Designing a helical minibinder against a bacterial DUF1499 protein

This site on a bacterial DUF1499 domain-containing protein mixes two kinds of chemistry. Its loops present large hydrophobic side chains next to backbone amides and carbonyls, and a nearby helix adds more nonpolar surface. A binder must cover the greasy parts without stranding polar groups that give up their water in the process.

The target sequence was: MNAPRTRSLLIASLSLITAACAGTRPAQVGIQQAGLAACPSSPNCVSSDSSDSAHRVAPFVLNSPPAKAWKTVRAVVAALPDTQVVAASASRLHAESTSEIFGFVDDLELQLRPSQGLIAVRSASRLGYGDMGVNRRRVEELRAALIARGVVR

The starting minibinder, 88 residues long, was: MAERIRLYLRLLSEGPYGRRAREIERFFRRAGDRENYRFTRRFLRLARRFAREADSASEEELEEYGRELDLEVFELQRRFLAFVRRLR

Backbone model:
Amino acid sequence: MNAPRTRSLLIASLSLITAACAGTRPAQVGIQQAGLAACPSSPNCVSSDSSDSAHRVAPFVLNSPPAKAWKTVRAVVAALPDTQVVAASASRLHAESTSEIFGFVDDLELQLRPSQGLIAVRSASRLGYGDMGVNRRRVEELRAALIARGVVR
Amino acid sequence: MAERIRLYLRLLSEGPYGRRAREIERFFRRAGDRENYRFTRRFLRLARRFAREADSASEEELEEYGRELDLEVFELQRRFLAFVRRLR
């Protein structure tokens, strides 16, 4: 009999609390770094700059002029669910993705490298040991969206 | 690694993630879901124990605490989402 009211109150309470649970931004993350930070040893980070197969993902290979690709990347990242772009420049993009229940934060970082014909990418969890494959899945879903728009191959 | 795991344990025991888990515990208690209530209570006891032991733990022990707690965090989220979906 009271399920609808109970559900509504609990959902509202949980929403307010999840907004307050963002983790502290690591010092090595953000657009003011010269390159993408190395992954830590924990299995909750993937990077196109990693040499270790456990952390490695392919970079995004450009299939359009770099400026066009970069504009598309910024738009696609800004449209990702639960994701907010927190910093951007002509060659760097930093976004935060927040989990629904606990408010864990993952950092998504991209770097445009026109001379190499690619966009480097890093996706990493701030806390915890593992990530149940979430960071790799985020990168591959982003790749698919960019391929569909013709800007990467 | 060690510093990241110690922070994780602290936030789940005494910080905002711990507060979140205690809210989930109360939710299951009020809903009359005894199994998920008991799971959440055990989760909170585990997080507090790992946080207490973290200061004297080796790096290997801290990694094991992190792995075990990750599984429990995943399972708690799964249980909560499954229950909320049934309310629809």

All structures and outcomes came from computing and comparing modelled complexes, not from measurement. At each step, a script made several substitutions in the best design so far, called the template.

Step 1 was R20M+R67K+L76H+L87K. In the binder's second helix, Arg20 lay against target Leu14, Ile17 and Phe102 and hydrogen-bonded to the backbone of Ile101. In its fourth helix, Arg67, Leu76 and Leu87 touched target Tyr129, Phe102 and Arg7, respectively. The variant was predicted to bind far worse and was dropped. No reliable complex emerged. Losing the backbone bond or putting a polar histidine beside target Phe102 could each have contributed.

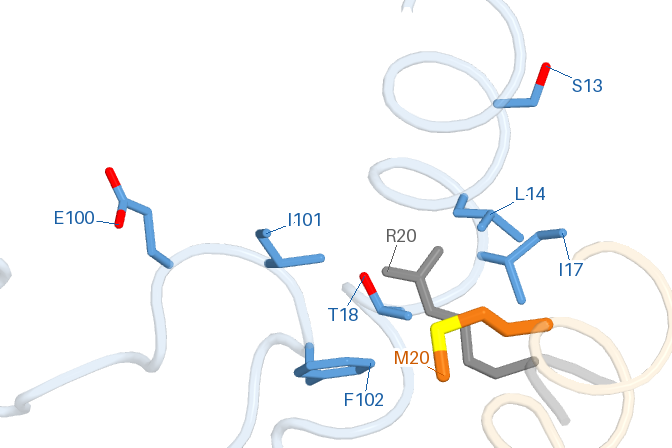
R20M near target Leu14, Ile17, Ile101 and Phe102, with the old side chain gray, the new one orange and target residues blue. Here and below, any dashes link polar atoms that lie close in one sampled model; a bond that most other predictions lack is treated as absent in the text.

Step 2, M1L+Y8N, altered the binder's amino-terminal end. Met1 rested on target Ser41, Ser42 and Tyr129, while binder Tyr8, in the first helix, covered target Phe104 and Gly128. This pair underperformed badly in silico, and the binder could not be placed with confidence. Asparagine may have been too small and polar to replace the ring, although the leucine could share the blame.

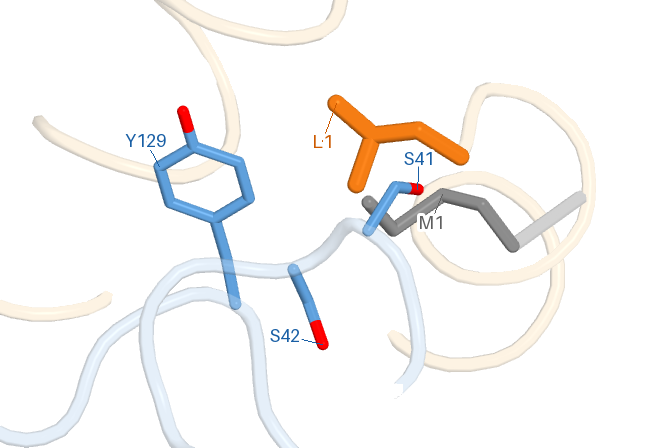
M1L beside target Ser41, Ser42 and Tyr129.

Step 3 introduced S13E+S58D, in the binder's first helix and a loop, where neither serine had a consistent target partner. The result was expected to be a weaker binder, so the template stayed. Neither acidic replacement made a lasting contact, and the interface offered no explanation for the loss.

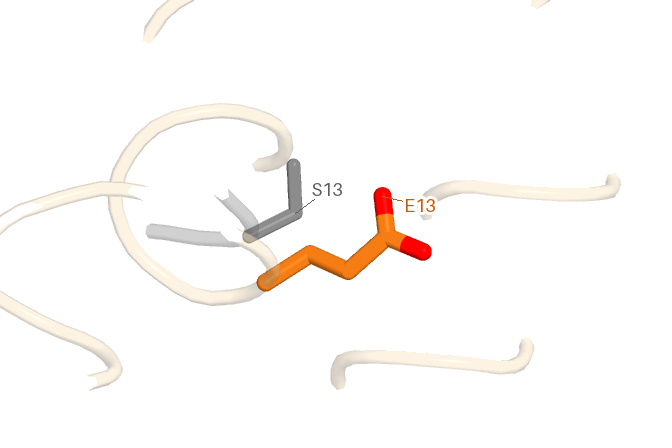
S13E, with no target residue near enough to be drawn.

In step 4, R67E+L81K changed two residues of the binder's fourth helix that leaned on target Tyr129 and Ile101, respectively. Predicted binding was essentially unchanged, and the pair was not adopted. Both new side chains kept the old partners, while binder Pro16 gained target Ala20 and binder Leu11 lost target Leu127. Tolerance of a reversed charge and an added one suggested that these contacts relied mostly on the side chains' hydrocarbon stems.

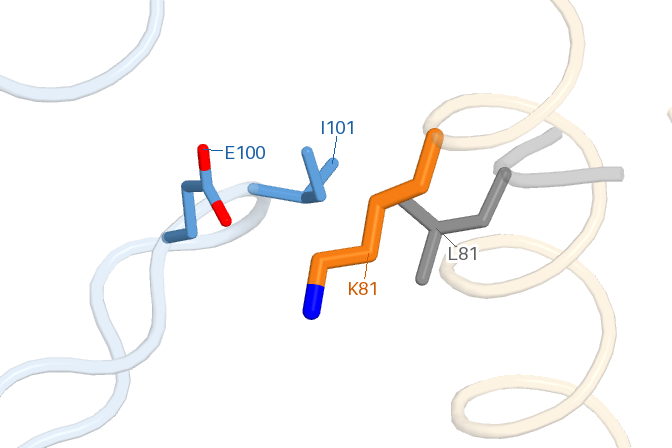
L81K next to target Glu100 and Ile101.

Step 5 was Y17Q+F80P. Binder Tyr17, in the second helix, hydrogen-bonded to the backbone of target Cys21 and touched that residue, Phe102, Phe104 and Leu127. Binder Phe80, in the fourth, met target Leu14 and Ile101. The variant was predicted to bind better and became the template. Gln17 stayed against both target phenylalanines and bonded to the Phe102 backbone, while Pro80 kept only target Ile101. Elsewhere, binder Arg4 and Ile5 picked up target Ser42 and Tyr129, and binder Gln77 hydrogen-bonded to target Ser99. Proline usually strains a helix, but shedding two bulky rings may have let the binder settle more favorably.

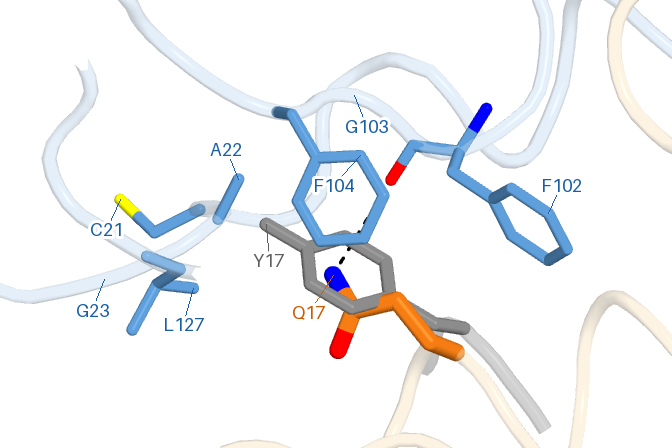
Y17Q among target Cys21, Phe102, Phe104 and Leu127.

Step 6 made D70G+V73I in the binder's fourth helix. Asp70 sat against target Tyr129 and Gly130 and hydrogen-bonded to their backbone, and binder Val73 touched target Phe102 and Phe104. The pair was predicted to weaken binding greatly, leaving no trustworthy arrangement to inspect. Glycine was the likelier cause, since it removes the carboxylate and loosens a helix, whereas isoleucine adds just one carbon.

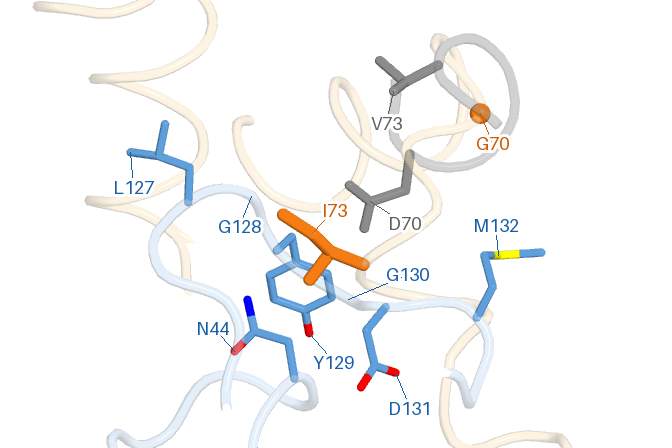
D70G+V73I laid onto the template's pose, near target Gly128, Tyr129, Gly130 and Met132.

With step 7 came Y8T+E63K. Binder Tyr8 still covered target Phe104 and Gly128, and binder Glu63, in the fourth helix, touched target Tyr129. The design underperformed the template in silico. Lys63 kept its partner, and Thr8 gained a hydrogen bond to the target Gly128 backbone but no longer reached Phe104. Among other shifts, binder Leu71 and Pro80 lost target Met132 and Ile101. The added bond apparently did not repay the lost packing, though the charge reversal may also have mattered.

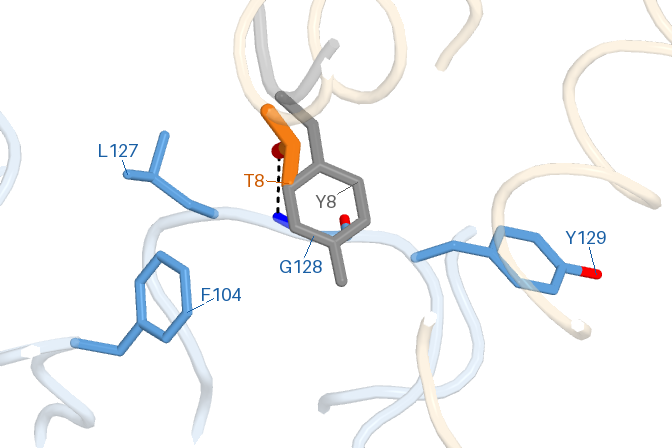
Y8T with target Phe104, Leu127, Gly128 and Tyr129.

Step 8, R4V+L7I, fell in the binder's first helix. Arg4 hydrogen-bonded to target Ser42 and Asn44 and to the backbone of Ser125, Arg126 and Gly128, while binder Leu7 lay on target Leu127. This variant was expected to be a weaker binder and was set aside. Val4 only grazed target Gly128, and Ile7 had no regular partner. Arginine's long reach and branched set of donors had tied two target loops together, and losing that bridge plausibly explained much of the decline.

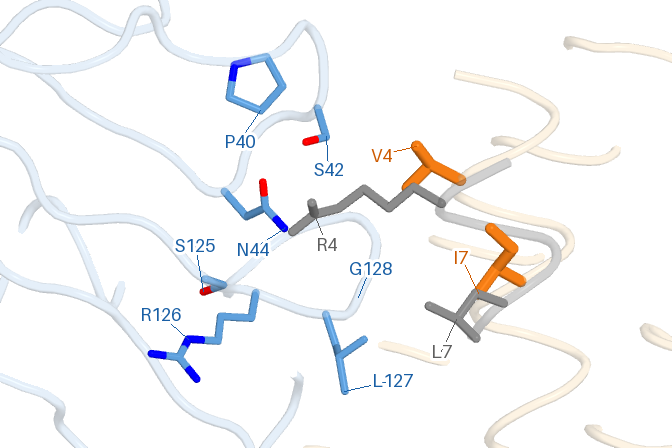
R4V+L7I near target Ser42, Asn44 and Ser125 through Gly128.

Step 9 combined R4I+F74Y+Q77F+L87R. Besides the Arg4 bridge, it involved binder Phe74 on target Met132, binder Leu87 on target Arg7, and binder Gln77, which bonded to target Ser99 and touched Ile101 and Phe102. Far worse binding was predicted, with no dependable docking. Two hydrogen-bonding residues had become hydrophobic, and a positive charge had been introduced near a target arginine, any of which could have hurt.

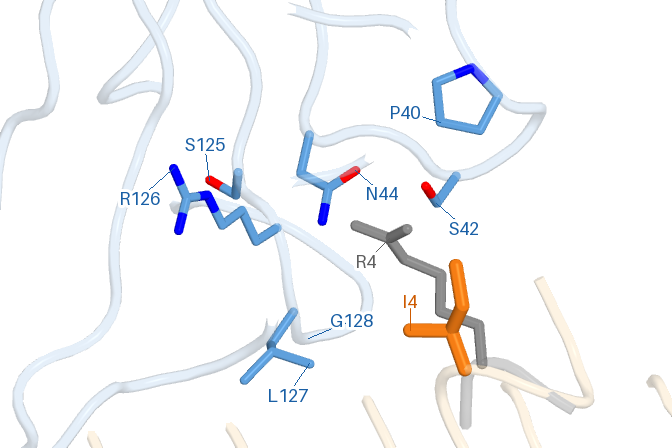
R4I laid onto the template's pose, near target Ser42, Asn44, Ser125 and Gly128.

Step 10 was R20I+Q77V. Binder Arg20 bonded to the backbone of target Leu14 and Ile101 and touched Ile17 and Phe102, while binder Gln77 engaged target Ser99, Ile101 and Phe102. The variant underperformed by a wide margin in silico, and its placement was uncertain. Short, branched hydrocarbons probably could not satisfy the polar groups of this loop, however greasy its side chains.

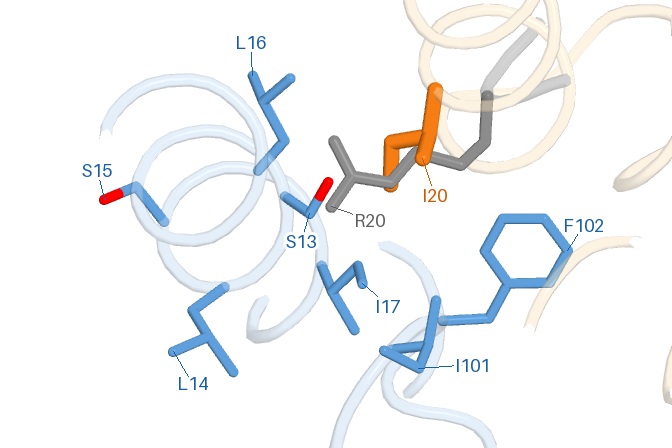
R20I beside target Leu14, Ile17, Ile101 and Phe102.

Step 11 placed Y65K+L71R in the binder's fourth helix, where Tyr65 had no persistent target contact and Leu71 touched target Met132. The substitutions were predicted to weaken binding and were not kept. Arg71 still reached the methionine and Lys65 remained unengaged, so the contacts did not account for the result.

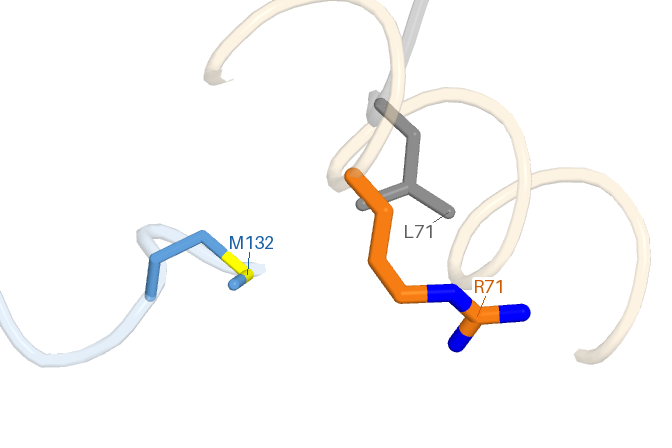
L71R against target Met132.

In step 12, L81A+L87P changed the far end of that helix. Binder Leu81 rested on target Glu100 and Ile101, and binder Leu87 on target Arg7. The product was expected to be a much weaker binder. Neither replacement held a contact, binder Arg20 let go of target Leu14, and binder Arg4 lost its packing against target Ser42. As lysine had been tolerated at position 81, reach may matter there, though the proline could also have disturbed the helix end.

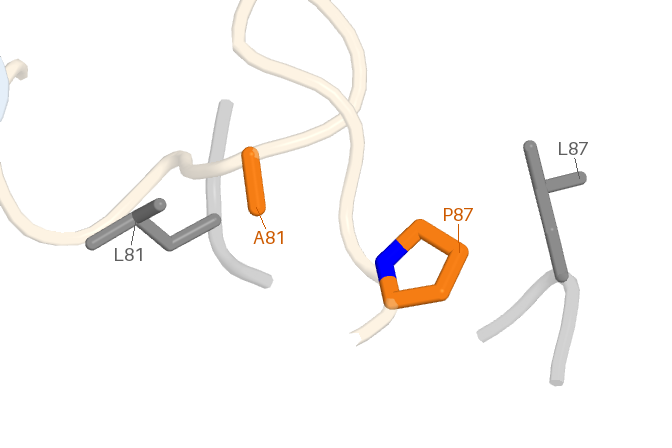
L81A+L87P, with the old binder laid onto the new pose and no target residue close enough to be drawn.

Step 13 paired L11Y+Q77L. Binder Leu11, in the first helix, touched target Leu127, and binder Gln77 held its hydrogen bond to target Ser99. The design was predicted to bind far worse and gave no credible complex. Every nonpolar replacement at position 77 had now accompanied a large loss, hinting at a need for polarity, although none was tested alone and Tyr11 may have been too bulky.

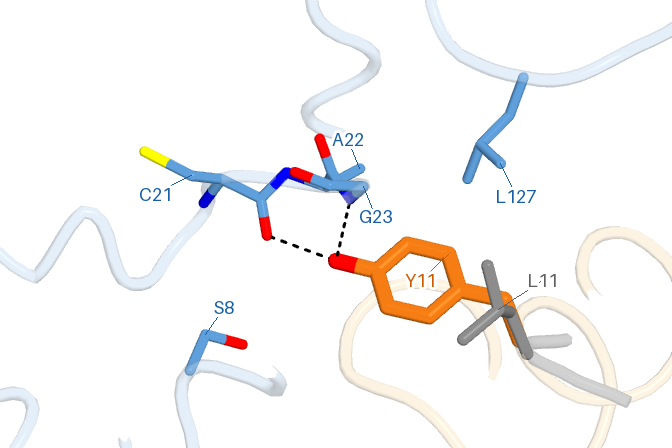
L11Y near target Cys21, Ala22, Gly23 and Leu127.

Step 14, F27I+V84A, concerned residues facing the target's helix: binder Phe27, in the second helix, touched target Leu10, and binder Val84, in the fourth, touched target Ile11. The variant performed about level with the template in silico and did not replace it. Both contacts lapsed, suggesting that this edge of the interface contributed little.

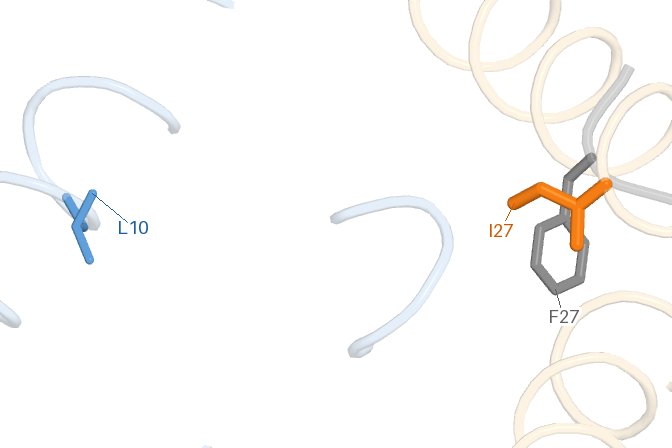
F27I beside target Leu10.

Step 15 brought L11K+R67L+D70F+V84I. Binder Leu11, Arg67 and Val84 touched target Leu127, Tyr129 and Ile11, respectively, and binder Asp70 bonded to the target backbone at Tyr129 and Gly130. The set was predicted to weaken binding severely, and no reliable geometry remained. Like glycine, phenylalanine has no side-chain acceptor for backbone amides, which again cast suspicion on position 70 without isolating it.

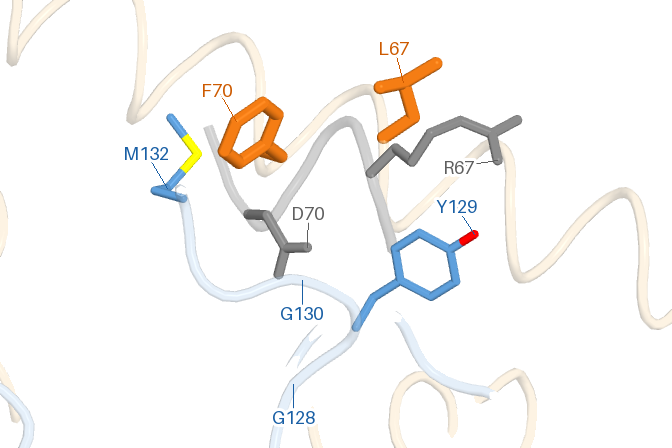
R67L+D70F laid onto the template's pose, near target Gly128, Tyr129, Gly130 and Met132.

Step 16 was L7Y+Y8F+R20K+V73I, still on the template from step 5. Binder Leu7 touched target Leu127, binder Tyr8 covered target Phe104 and Gly128, and binder Val73 met target Phe102 and Phe104. Binder Arg20 bonded to the backbone of target Leu14 and Ile101. The variant outperformed the template in silico, and all four substitutions were carried forward.

Tyr7 and Ile73 kept their predecessors' partners, and Phe8 added target Leu127. Lys20 lay along target Ile17, Ile101 and Phe102 without the arginine's backbone bonds, so those were evidently dispensable here. Binder Pro16 and Pro80 also gained target Cys21 and Leu14. Fuller hydrophobic packing was a reasonable explanation, though no single substitution could claim it. The presence of V73I further implicated D70G in step 6.

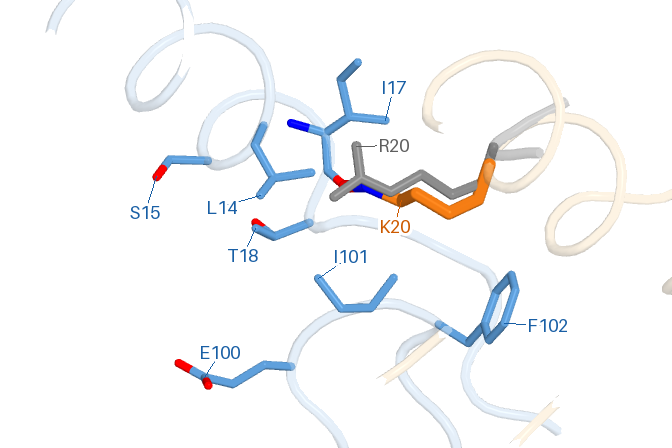
R20K among target Ile17, Thr18, Ile101 and Phe102.

Step 17 tried R4N+P16N+K20I+E23V. Binder Arg4 still bridged its two target loops. In the binder's second helix, Pro16 touched target Cys21, Lys20 lay along target Ile17, Ile101 and Phe102, and Glu23 just brushed target Ile17. A much weaker binder was expected, and its position could not be settled. Asparagine was probably too short to span the loops, and position 20 had again lost its charge, but the effects could not be separated.

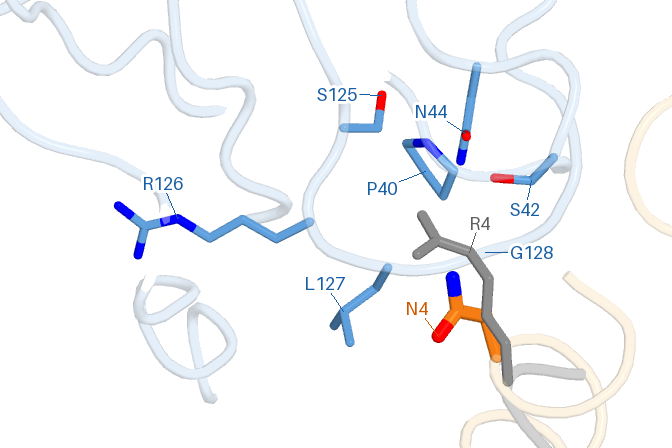
R4N laid onto the template's pose, near target Ser42, Asn44, Ser125 and Gly128.

Step 18 made L71Y+Q77E. Binder Leu71 by then only skimmed target Met132, while binder Gln77 bonded to target Ser99 and touched Ile101, Phe102 and Phe104. The pair was predicted to strengthen binding and was retained. Tyr71 packed against target Met132, as did binder Asp70. Glu77 kept the bond to target Ser99 and added bonds to the backbone of Glu100, Ile101 and Phe102, while losing Phe104. A carboxylate suits a run of backbone amides, which would also fit the poor showing of nonpolar residues here, although the tyrosine may have supplied part of the gain.

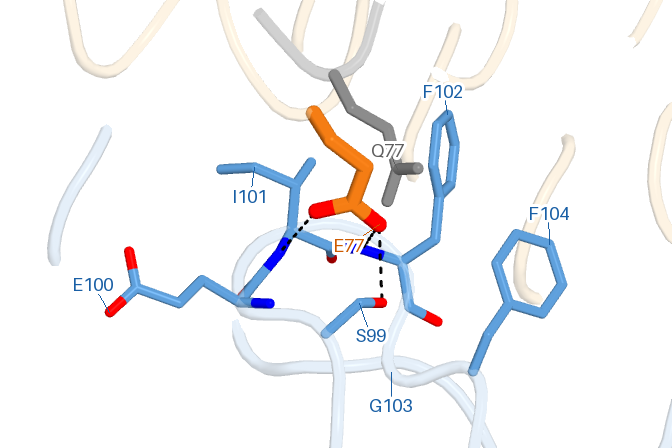
Q77E beside target Ser99 through Phe104.

The best design overall carried L7Y+Y8F+Y17Q+R20K+L71Y+V73I+Q77E+F80P. It was predicted to bind far better than the starting design, with a confidently modelled interface.

Its sequence was: MAERIRYFLRLLSEGPQGRKAREIERFFRRAGDRENYRFTRRFLRLARRFAREADSASEEELEEYGRELDYEIFELERRPLAFVRRLR

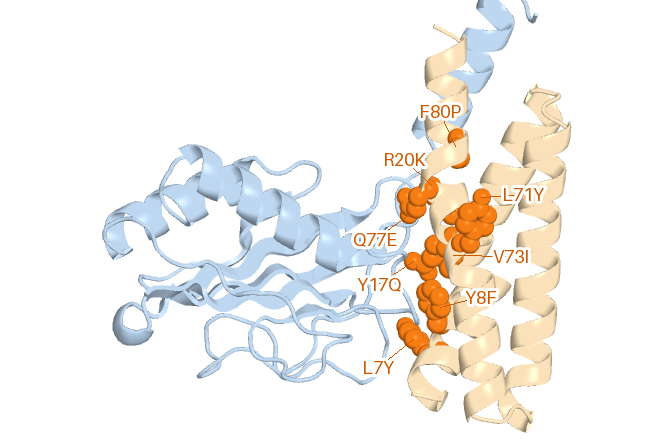
The whole final complex, with the target pale blue, the binder pale orange and side chains that differ from the start as orange spheres.

Taken together, the predictions favored polar anchors directed at the target's loops, with hydrophobic packing around them. On the binder, these were a long donor, Arg4, for target Ser42, Asn44 and the Ser125 and Gly128 backbone, and two carboxylates, Asp70 for the target Gly130 backbone and Glu77 for target Ser99 through Phe102. Binder position 20 fared best with a long, positive side chain, and Gln17 combined packing with backbone bonds, in the end to both target Cys21 and Phe102.

Around those anchors, the favored binder had aromatic rings at 7 and 8 against target Leu127, the latter also reaching Phe104, aliphatic residues at 73 and 76 against target Phe102, and rings at 71 and 74 against target Met132. Binder positions 27, 67 and 84 appeared more forgiving, while a long side chain at 81 and leucine at 87 looked worth keeping. Because substitutions always came in groups, these assignments remain inferences. The predictions argued most consistently against shortening binder Arg4, removing the acid at 70, putting a small polar residue at 8, or making 20 or 77 nonpolar.